# Nanobody design against a Bacillaceae head-tail connector protein

Target, a Bacillaceae head-tail connector protein or a domain of it: MKDDLLTLCKRQLRFEIDESDQDEDLNFLIESTKEELIKSGVEDDESKMYKRLVVLMVQKAYEGEETPKNLDKSIQALILKLKSW

Starting binder, a nanobody (VHH): QVQLVESGGGSVQAGGSLRLSCAASGVTGNIVYMGWFRQAPGKQREFVAAILIWFGGPYYADSVKGRFTITRDNAKNTMYLQMDSLKPEDTAVYYCNAFISLRKKRAKTYWGQGTQVTVSS

Modelled complex:
């Protein structure tokens, strides 16, 4: 089975997989990220690249200023790849 | 210890305005988002508005779009909800919440105690 966005976000943020206390908050971040991507011209095509982009943006929102410095570059690169055409 | 304190509730006539505040104290980490929910008597709690700190938003429930404005004062960890063109249907207890990531701990959702808003015809 393909992992869903919630599971991927938990893995990226190093949550234990069976931990569910923050599911509502993580799902809110996921949906908010999807809305922002639509505004930027990126549609949910269910690709692995799109899922990766959502996960990285959720990580940025969650970690704030402690985000790894390469994260912004990775996000921009993925937006450019998915936004074309 | 994180605390959220709402203020600014009260009674107004329809068409009036109120401004709610939610002050966060005891925060030693990253505020991921802050938001407002409301609960009218006999109804389920419903989303009103939210603001993400690092990107995106603000976000509004359809029933309040164009009438309510959420803003944040980053320096004070305080969120505001400007409520204009109020209707009797907006009568409810308004709760603020915040999803806060603390240093060396996972993020946690905090809720205020609520503030009453009453809009009369």
């Amino acid at each position: 089975m393909k992992d869903d966005l919630l599971t991927l976000c938990k893995r990226q943020l190093r949550f234990e997989i069976d931990e569910s206390d923050q599911d509502e908050d993580l799902n809110f971040l996921i949906e908010s990220t999807k809305e922002e991507l639509i505004k930027s011209g990126v549609e949910d095509d269910e690709s692995k690249m799109y899922k990766r982009l959502v996960v990285l943006m959720v990580q940025k929102a969650y970690e704030g200023e402690e985000t790894p410095k390469n994260l912004d570059k990775s996000i921009q690169a993925l937006i450019l790849k998915l936004k074309s055409w | 210890q994180v605390q959220l304190v709402e203020s600014g509730g009260g009674s107004v006539q329809a068409g009036g305005s109120l401004r709610l505040s939610c002050a966060a104290s005891g925060v030693t980490g990253n505020i991921v988002y802050m938001g407002w929910f409301r609960q009218a008597p006999g109804k389920q709690r419903e989303f009103v508005a939210a603001i993400l700190i690092w990107f995106g938003g603000p976000y509004y429930a359809d029933s309040v779009k164009g009438r309510f404005t959420i803003t944040r004062d980053n320096a004070k960890n305080t969120m505001y909800l400007q409520m204009d063109s109020l209707k009797p249907e907006d009568t409810a207890v308004y709760y603020c919440n915040a999803f806060i990531s603390l240093r060396k701990k996972r993020a946690k959702t905090y809720w205020g105690q609520g503030t009453q808003v009453t809009v009369s015809s």

The site is mostly helical. On the target, F28, L29, M57, A61 and Y62 offer hydrophobic surface among acidic residues such as D25, E35, E36 and E63, while adjoining loops supply F15, E19, Q22 and E66. All three binder CDRs reach it. Residues are numbered sequentially along each chain, not by an antibody scheme.

All structures and binding outcomes here are computed, not measured. Each variant is compared with its parent, the best design up to that point, and mutations always refer to the binder.

## 1. F99Y/S101T

Relative to the parent, F99Y/S101T makes the predicted interaction neither stronger nor weaker. In CDR3, Y99 keeps the phenylalanine's contacts with target Q22, D25 and Y62 and adds a hydrogen bond to Q22. T101 rests on target Y62 as serine does. The extra bond brings no evident benefit, and the starting design remains the parent.

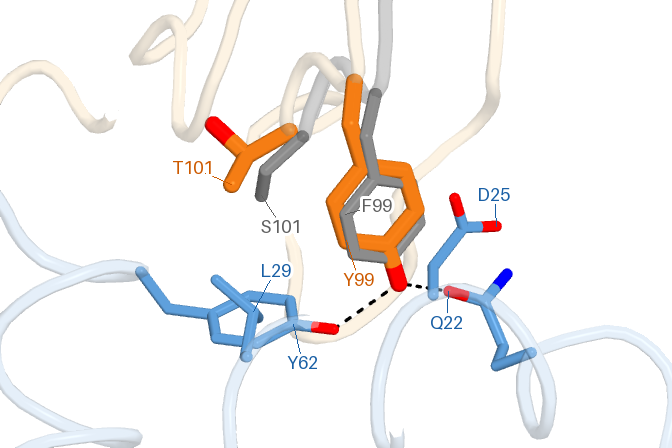
F99Y/S101T near target Q22, D25, L29 and Y62, with old side chains in gray, new ones in orange and target residues in blue. Dashes in these pictures mark polar contacts in a single prediction; some don't hold up in repeat predictions, and the text doesn't count them.

## 2. G57Y/A107H

G57Y/A107H renders the binder less sticky toward the target in the prediction, and is dropped. In the parent, the backbone of G57 in CDR2 hydrogen-bonds to target E36, and that of A107 in CDR3 to target Q22 and Y62. New rings could disturb either close approach, but the variant cannot be placed reliably, so the cause stays open.

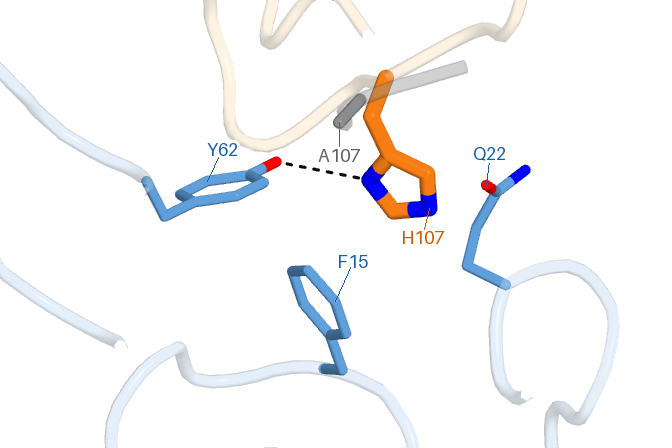
A107H with target F15, Q22 and Y62.

## 3. V32W/G57N

With V32W/G57N applied, predicted binding is sharply reduced, and the parent stands. V32 in CDR1 sits against target L29 and Y62, where tryptophan may be too large. Asparagine also removes the backbone freedom of G57. With no dependable model of the complex, neither mutation can be singled out.

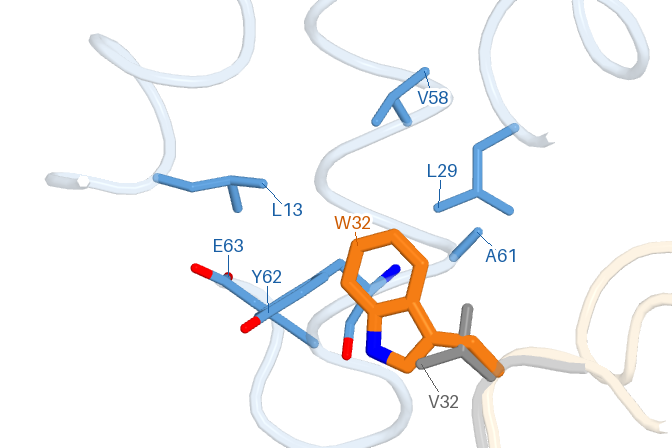
V32W, overlaid on the parent's pose, with target L29, A61, Y62 and their neighbors.

## 4. N30D/Y33F

N30D/Y33F is predicted to impair binding severely and is discarded. Both positions are in CDR1. N30 hydrogen-bonds to the backbone of target A61 and Y62, and aspartate would bring negative charge to an acidic region. Phenylalanine lacks the hydroxyl with which Y33 bonds to target D25. These explanations are tentative, since the variant's binding mode is uncertain.

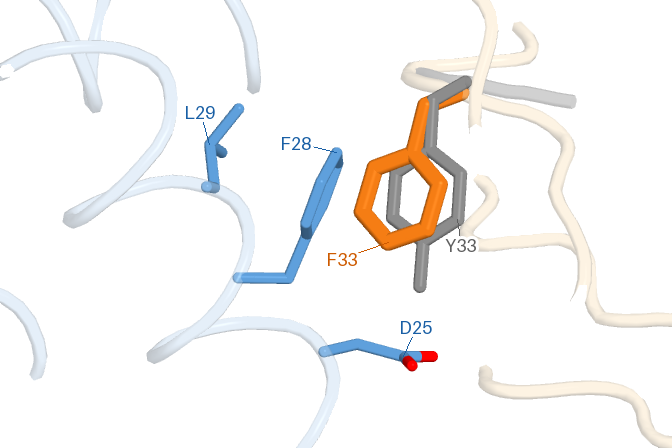
Y33F with target D25, F28 and L29.

## 5. F55W/S101K

The F55W/S101K variant is expected to gain affinity and becomes the parent. In CDR2, W55 retains the phenylalanine's packing with target E36, M57 and A61, reaches K60, and hydrogen-bonds to T33. K101 stays on target Y62 and adds a salt bridge to E66. Target E36 loses its hydrogen bonds to binder G57 and Y59 but gains one to G56. A broader ring and a complementary charge could both contribute.

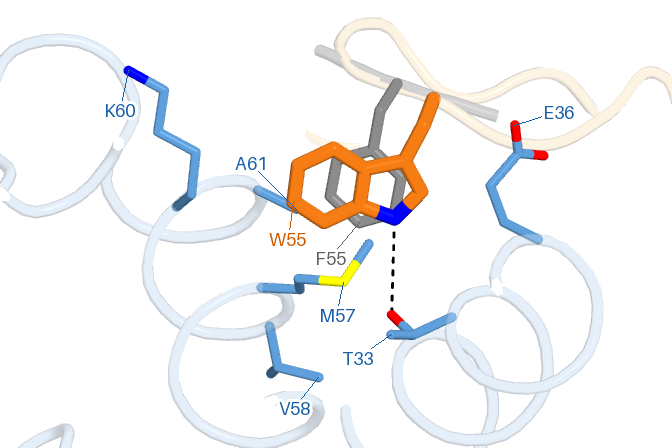
F55W with target T33, E36, M57, V58, K60 and A61.

## 6. L52V/R106P

L52V/R106P leaves the predicted interaction about as strong as the parent's and is not adopted. The shorter V52 in CDR2 keeps target F28 and L29 but no longer reaches S32. In CDR3, proline gives up the arginine's packing with target F15, salt bridge to E19 and hydrogen bond to the R14 backbone. New contacts elsewhere, including a restored bond from binder Y59 to target E36, may compensate.

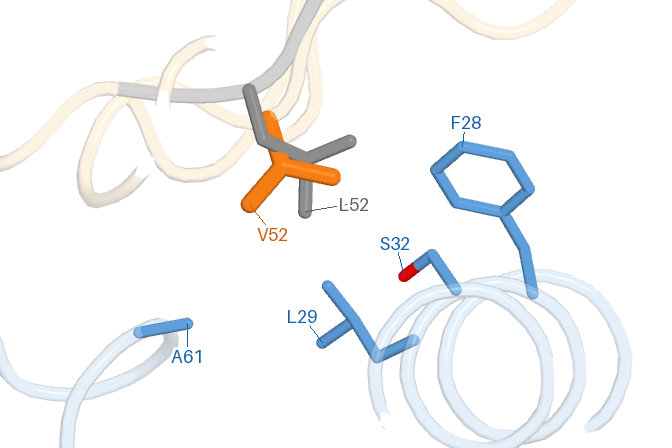
L52V with target F28, L29, S32 and A61.

## 7. R106P/A107G

R106P/A107G renders the modelled binder no more or less sticky, so the parent is unchanged. P106 lies against target F15 but cannot pair with E19. G107 loses the alanine's packing with target Y62 while keeping the backbone hydrogen bonds to Q22 and Y62. The R106 salt bridge again looks dispensable.

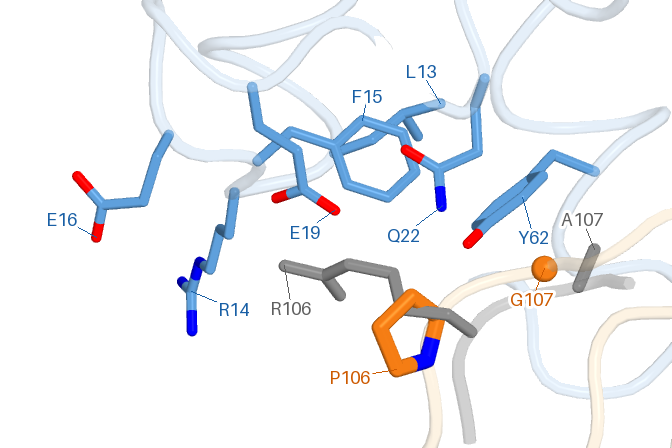
R106P/A107G with target R14, F15, E19, Q22, Y62 and their neighbors.

## 8. G56A/K104D

With G56A/K104D applied, predicted binding is reduced, and neither mutation is kept. A56 in CDR2 touches target E36 but loses the glycine's backbone hydrogen bond to it, and the bond from binder W55 to target T33 also goes. In CDR3, the K104 backbone bonds to target E66, whereas D104 makes no lasting contact. Repulsion between these acids is plausible, though the CDR2 losses could matter as much.

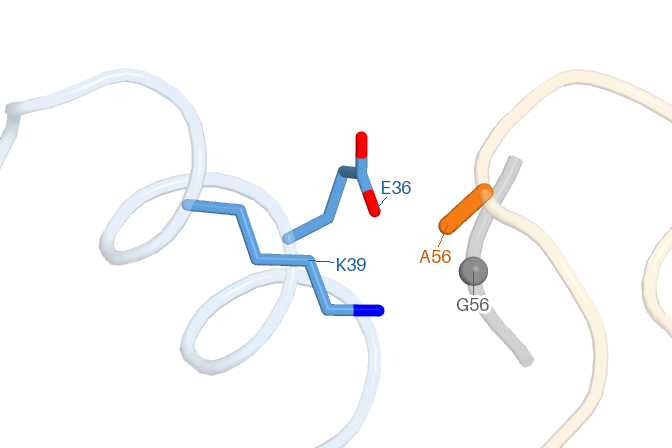
G56A with target E36 and K39.

## 9. L52V/A107G

L52V/A107G is predicted to improve binding, and both mutations carry forward. V52 holds target F28 and L29, and G107 preserves the backbone bonds to target Q22 and Y62. The new contacts arise elsewhere: binder W54 meets target M57, binder Y59 bonds to target E36, and binder R106 lies along target E19. Smaller side chains may let the loops settle. Each mutation made no net difference alongside R106P, so the combination seems to matter.

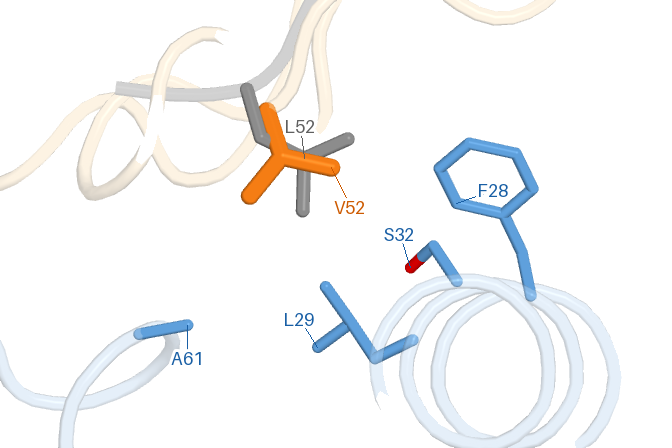
L52V with target F28, L29, S32 and A61.

## 10. W54A/P58A

The W54A/P58A variant is expected to gain affinity and replaces the parent. In CDR2, A54 still meets target K60 and A61 but loses the tryptophan's contact with M57. A58 grazes target K39, where proline has no stable contact. Framework F47 takes over from V52 against target F28, and the salt bridge from binder K101 to target E66 disappears. The contacts do not explain the gain, which may reflect a more relaxed loop.

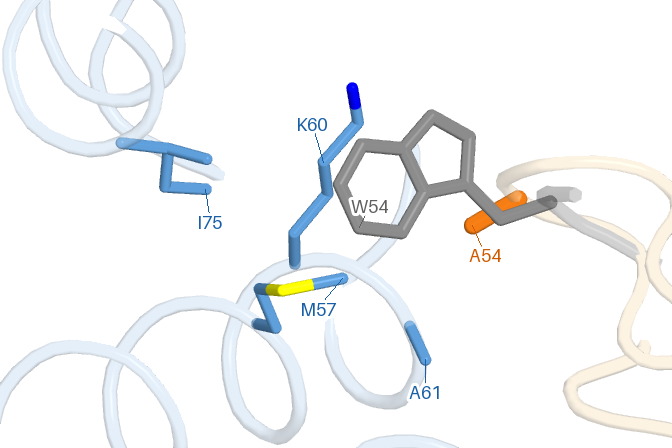
W54A with target M57, K60, A61 and I75.

## 11. N30T/G57H

Relative to the parent, N30T/G57H weakens the predicted interaction and is set aside. T30 bonds to the backbone of target E63 in place of A61 and Y62. H57 packs and hydrogen-bonds with target E36 and K39, far more contact than glycine makes. However, binder V32, Y33 and A54 lose target A61, L29 and K60 respectively. Gains at the rim may come at the expense of central packing.

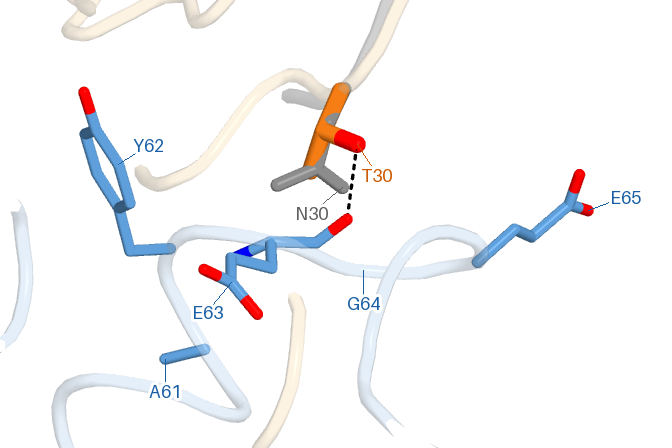
N30T with target A61, Y62, E63, G64 and E65.

## 12. N30H/R106P

N30H/R106P leaves the binder's predicted stickiness essentially unchanged, and the parent stays. H30 keeps the hydrogen bond to the target Y62 backbone and trades the one to A61 for packing with E63 and G64. P106 only brushes target Q22 and Y62, surrendering the arginine's hold on R14, F15 and E19. Both positions appear to have some latitude.

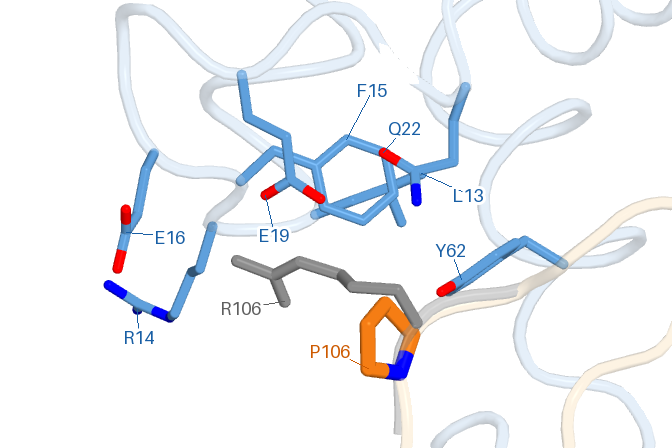
R106P with target R14, F15, E19, Q22, Y62 and their neighbors.

## 13. T109S

With T109S applied, predicted binding is maintained, and the parent keeps its threonine. Serine at this CDR3 position makes the same hydrogen bond to target D25, suggesting that the methyl group adds little. Binder K101 regains its salt bridge to target E66 without noticeable benefit.

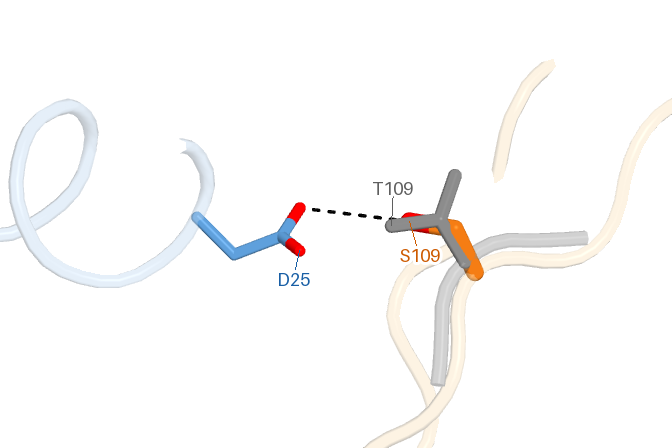
T109S with target D25.

## 14. F99A/K105A

F99A/K105A is predicted to impair binding and is not retained. F99 lies across target Q22, D25 and Y62, whereas alanine scarcely reaches D25. Binder V32 and Y33 also lose target A61 and L29. K105, also in CDR3, has only a glancing contact with target Y62 to lose, so the missing ring is the likelier cause, although removing positive charge could contribute.

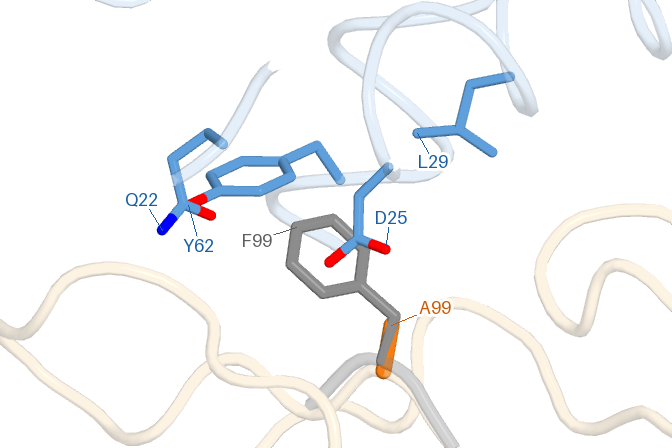
F99A with target Q22, D25, L29 and Y62.

## 15. N30H/A54Y

The N30H/A54Y variant is expected to keep the parent's affinity and does not replace it. H30 again bonds to the target Y62 backbone. Y54 meets target K60 and A61 as alanine does and adds a hydrogen bond to D72, while binder V32 loses target A61. Position 54 thus seems to have room for a ring without needing one.

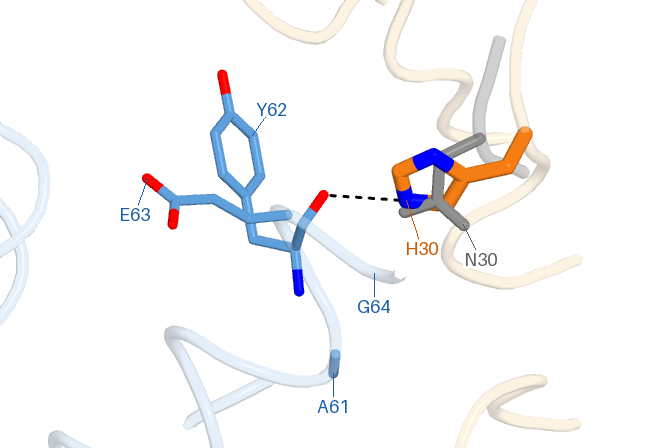
N30H with target A61, Y62, E63 and G64.

## 16. Y33W/R106K

Y33W/R106K makes the predicted interaction neither stronger nor weaker, leaving the parent in place. W33 covers target D25 and F28 but loses the tyrosine's hydrogen bond to D25 and contact with L29. K106 preserves the packing with target F15 and salt bridge to E19. The Y33 hydroxyl is apparently not essential, which casts more suspicion on N30D in variant 4 without settling the question.

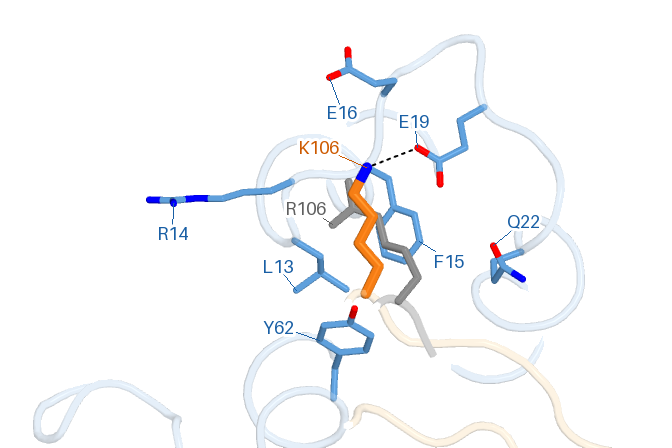
R106K with target R14, F15, E19, Q22, Y62 and their neighbors.

## 17. G107R

G107R renders the binder stickier in the prediction and gives a new parent. In place of the glycine's backbone hydrogen bonds, arginine packs with target F15, Q22 and Y62 and forms a salt bridge to E19. Binder R106 releases target R14 and F15, and binder K101 pairs with target E63. This lone mutation earns the credit, probably because a long, positive side chain suits a patch that is both aromatic and acidic.

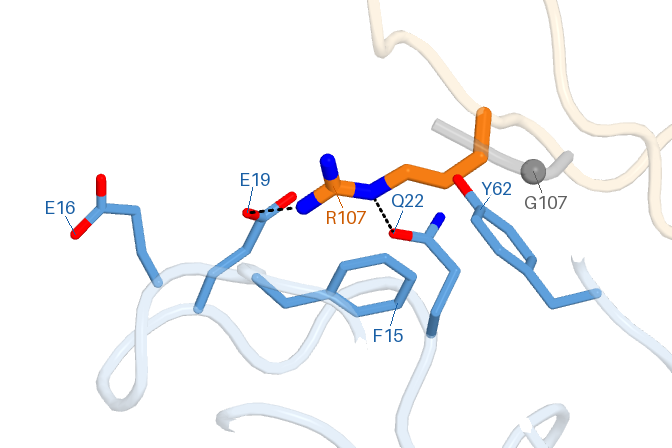
G107R with target F15, E16, E19, Q22 and Y62.

## 18. W55L/R107K

With W55L/R107K applied, predicted binding is greatly reduced, and the variant is dropped. L55 retains target A61 but loses the tryptophan's contacts with E36 and M57. K107 keeps target F15, Q22 and the E19 salt bridge, but misses Y62. Binder V32, Y33 and A54 also lose packing. Since the charge pair survives, lost surface contact is the likely cause, perhaps mainly at position 55.

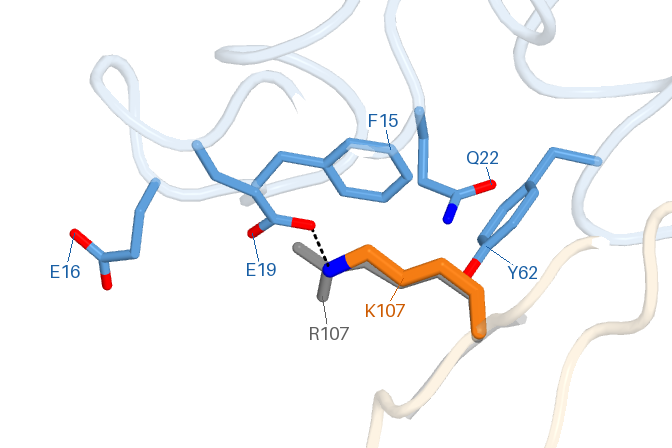
R107K with target F15, E16, E19, Q22 and Y62.

## The final design

The best design is variant 17: QVQLVESGGGSVQAGGSLRLSCAASGVTGNIVYMGWFRQAPGKQREFVAAIVIAWGGAYYADSVKGRFTITRDNAKNTMYLQMDSLKPEDTAVYYCNAFIKLRKKRRKTYWGQGTQVTVSS

It differs from the start by L52V/W54A/F55W/P58A/S101K/A107R. Its predicted binding is far stronger, and its interface is modelled with confidence.

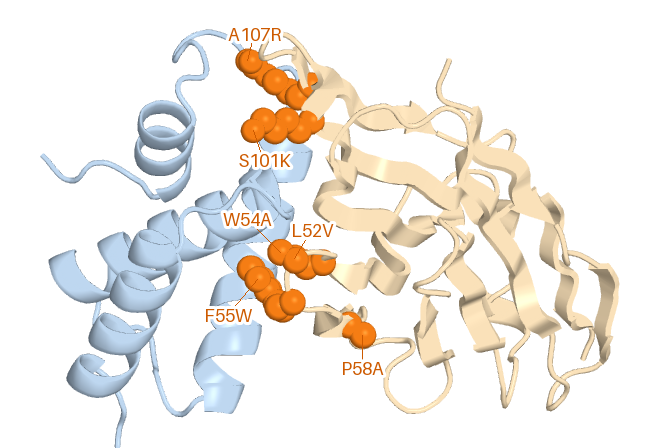
The whole final complex, with the target in pale blue, the binder in pale orange and side chains that differ from the start as orange spheres.

## What the target wants

The predictions favor close hydrophobic packing on the target's helices. Binder V32 fits against target L29, A61 and Y62, while binder Y33, F47, A50, V52 and Y59 gather around target F28. Aromatic side chains suit binder positions 33, 55 and 99, with W55 spanning target E36, M57 and A61. Binder Y59 hydrogen-bonds to target E36, and a small hydroxyl side chain at 109 serves target D25.

At the acidic edges, the predictions favor long, positive side chains that also pack. Binder R107, the only gain traced to a single mutation, reaches target E19 along F15, Q22 and Y62. Binder K101 crosses target Y62 toward E63 and E66. Positions 54 and 106 appear tolerant.

The changes to avoid, each seen only in a paired mutation, are new acidic residues at 30 or 104, a bulky residue at 32, replacement of G56 or G57, and removal of the ring at 55 or 99. Extra hydrogen bonds at the rim do not reliably raise predicted affinity, particularly when central packing is lost.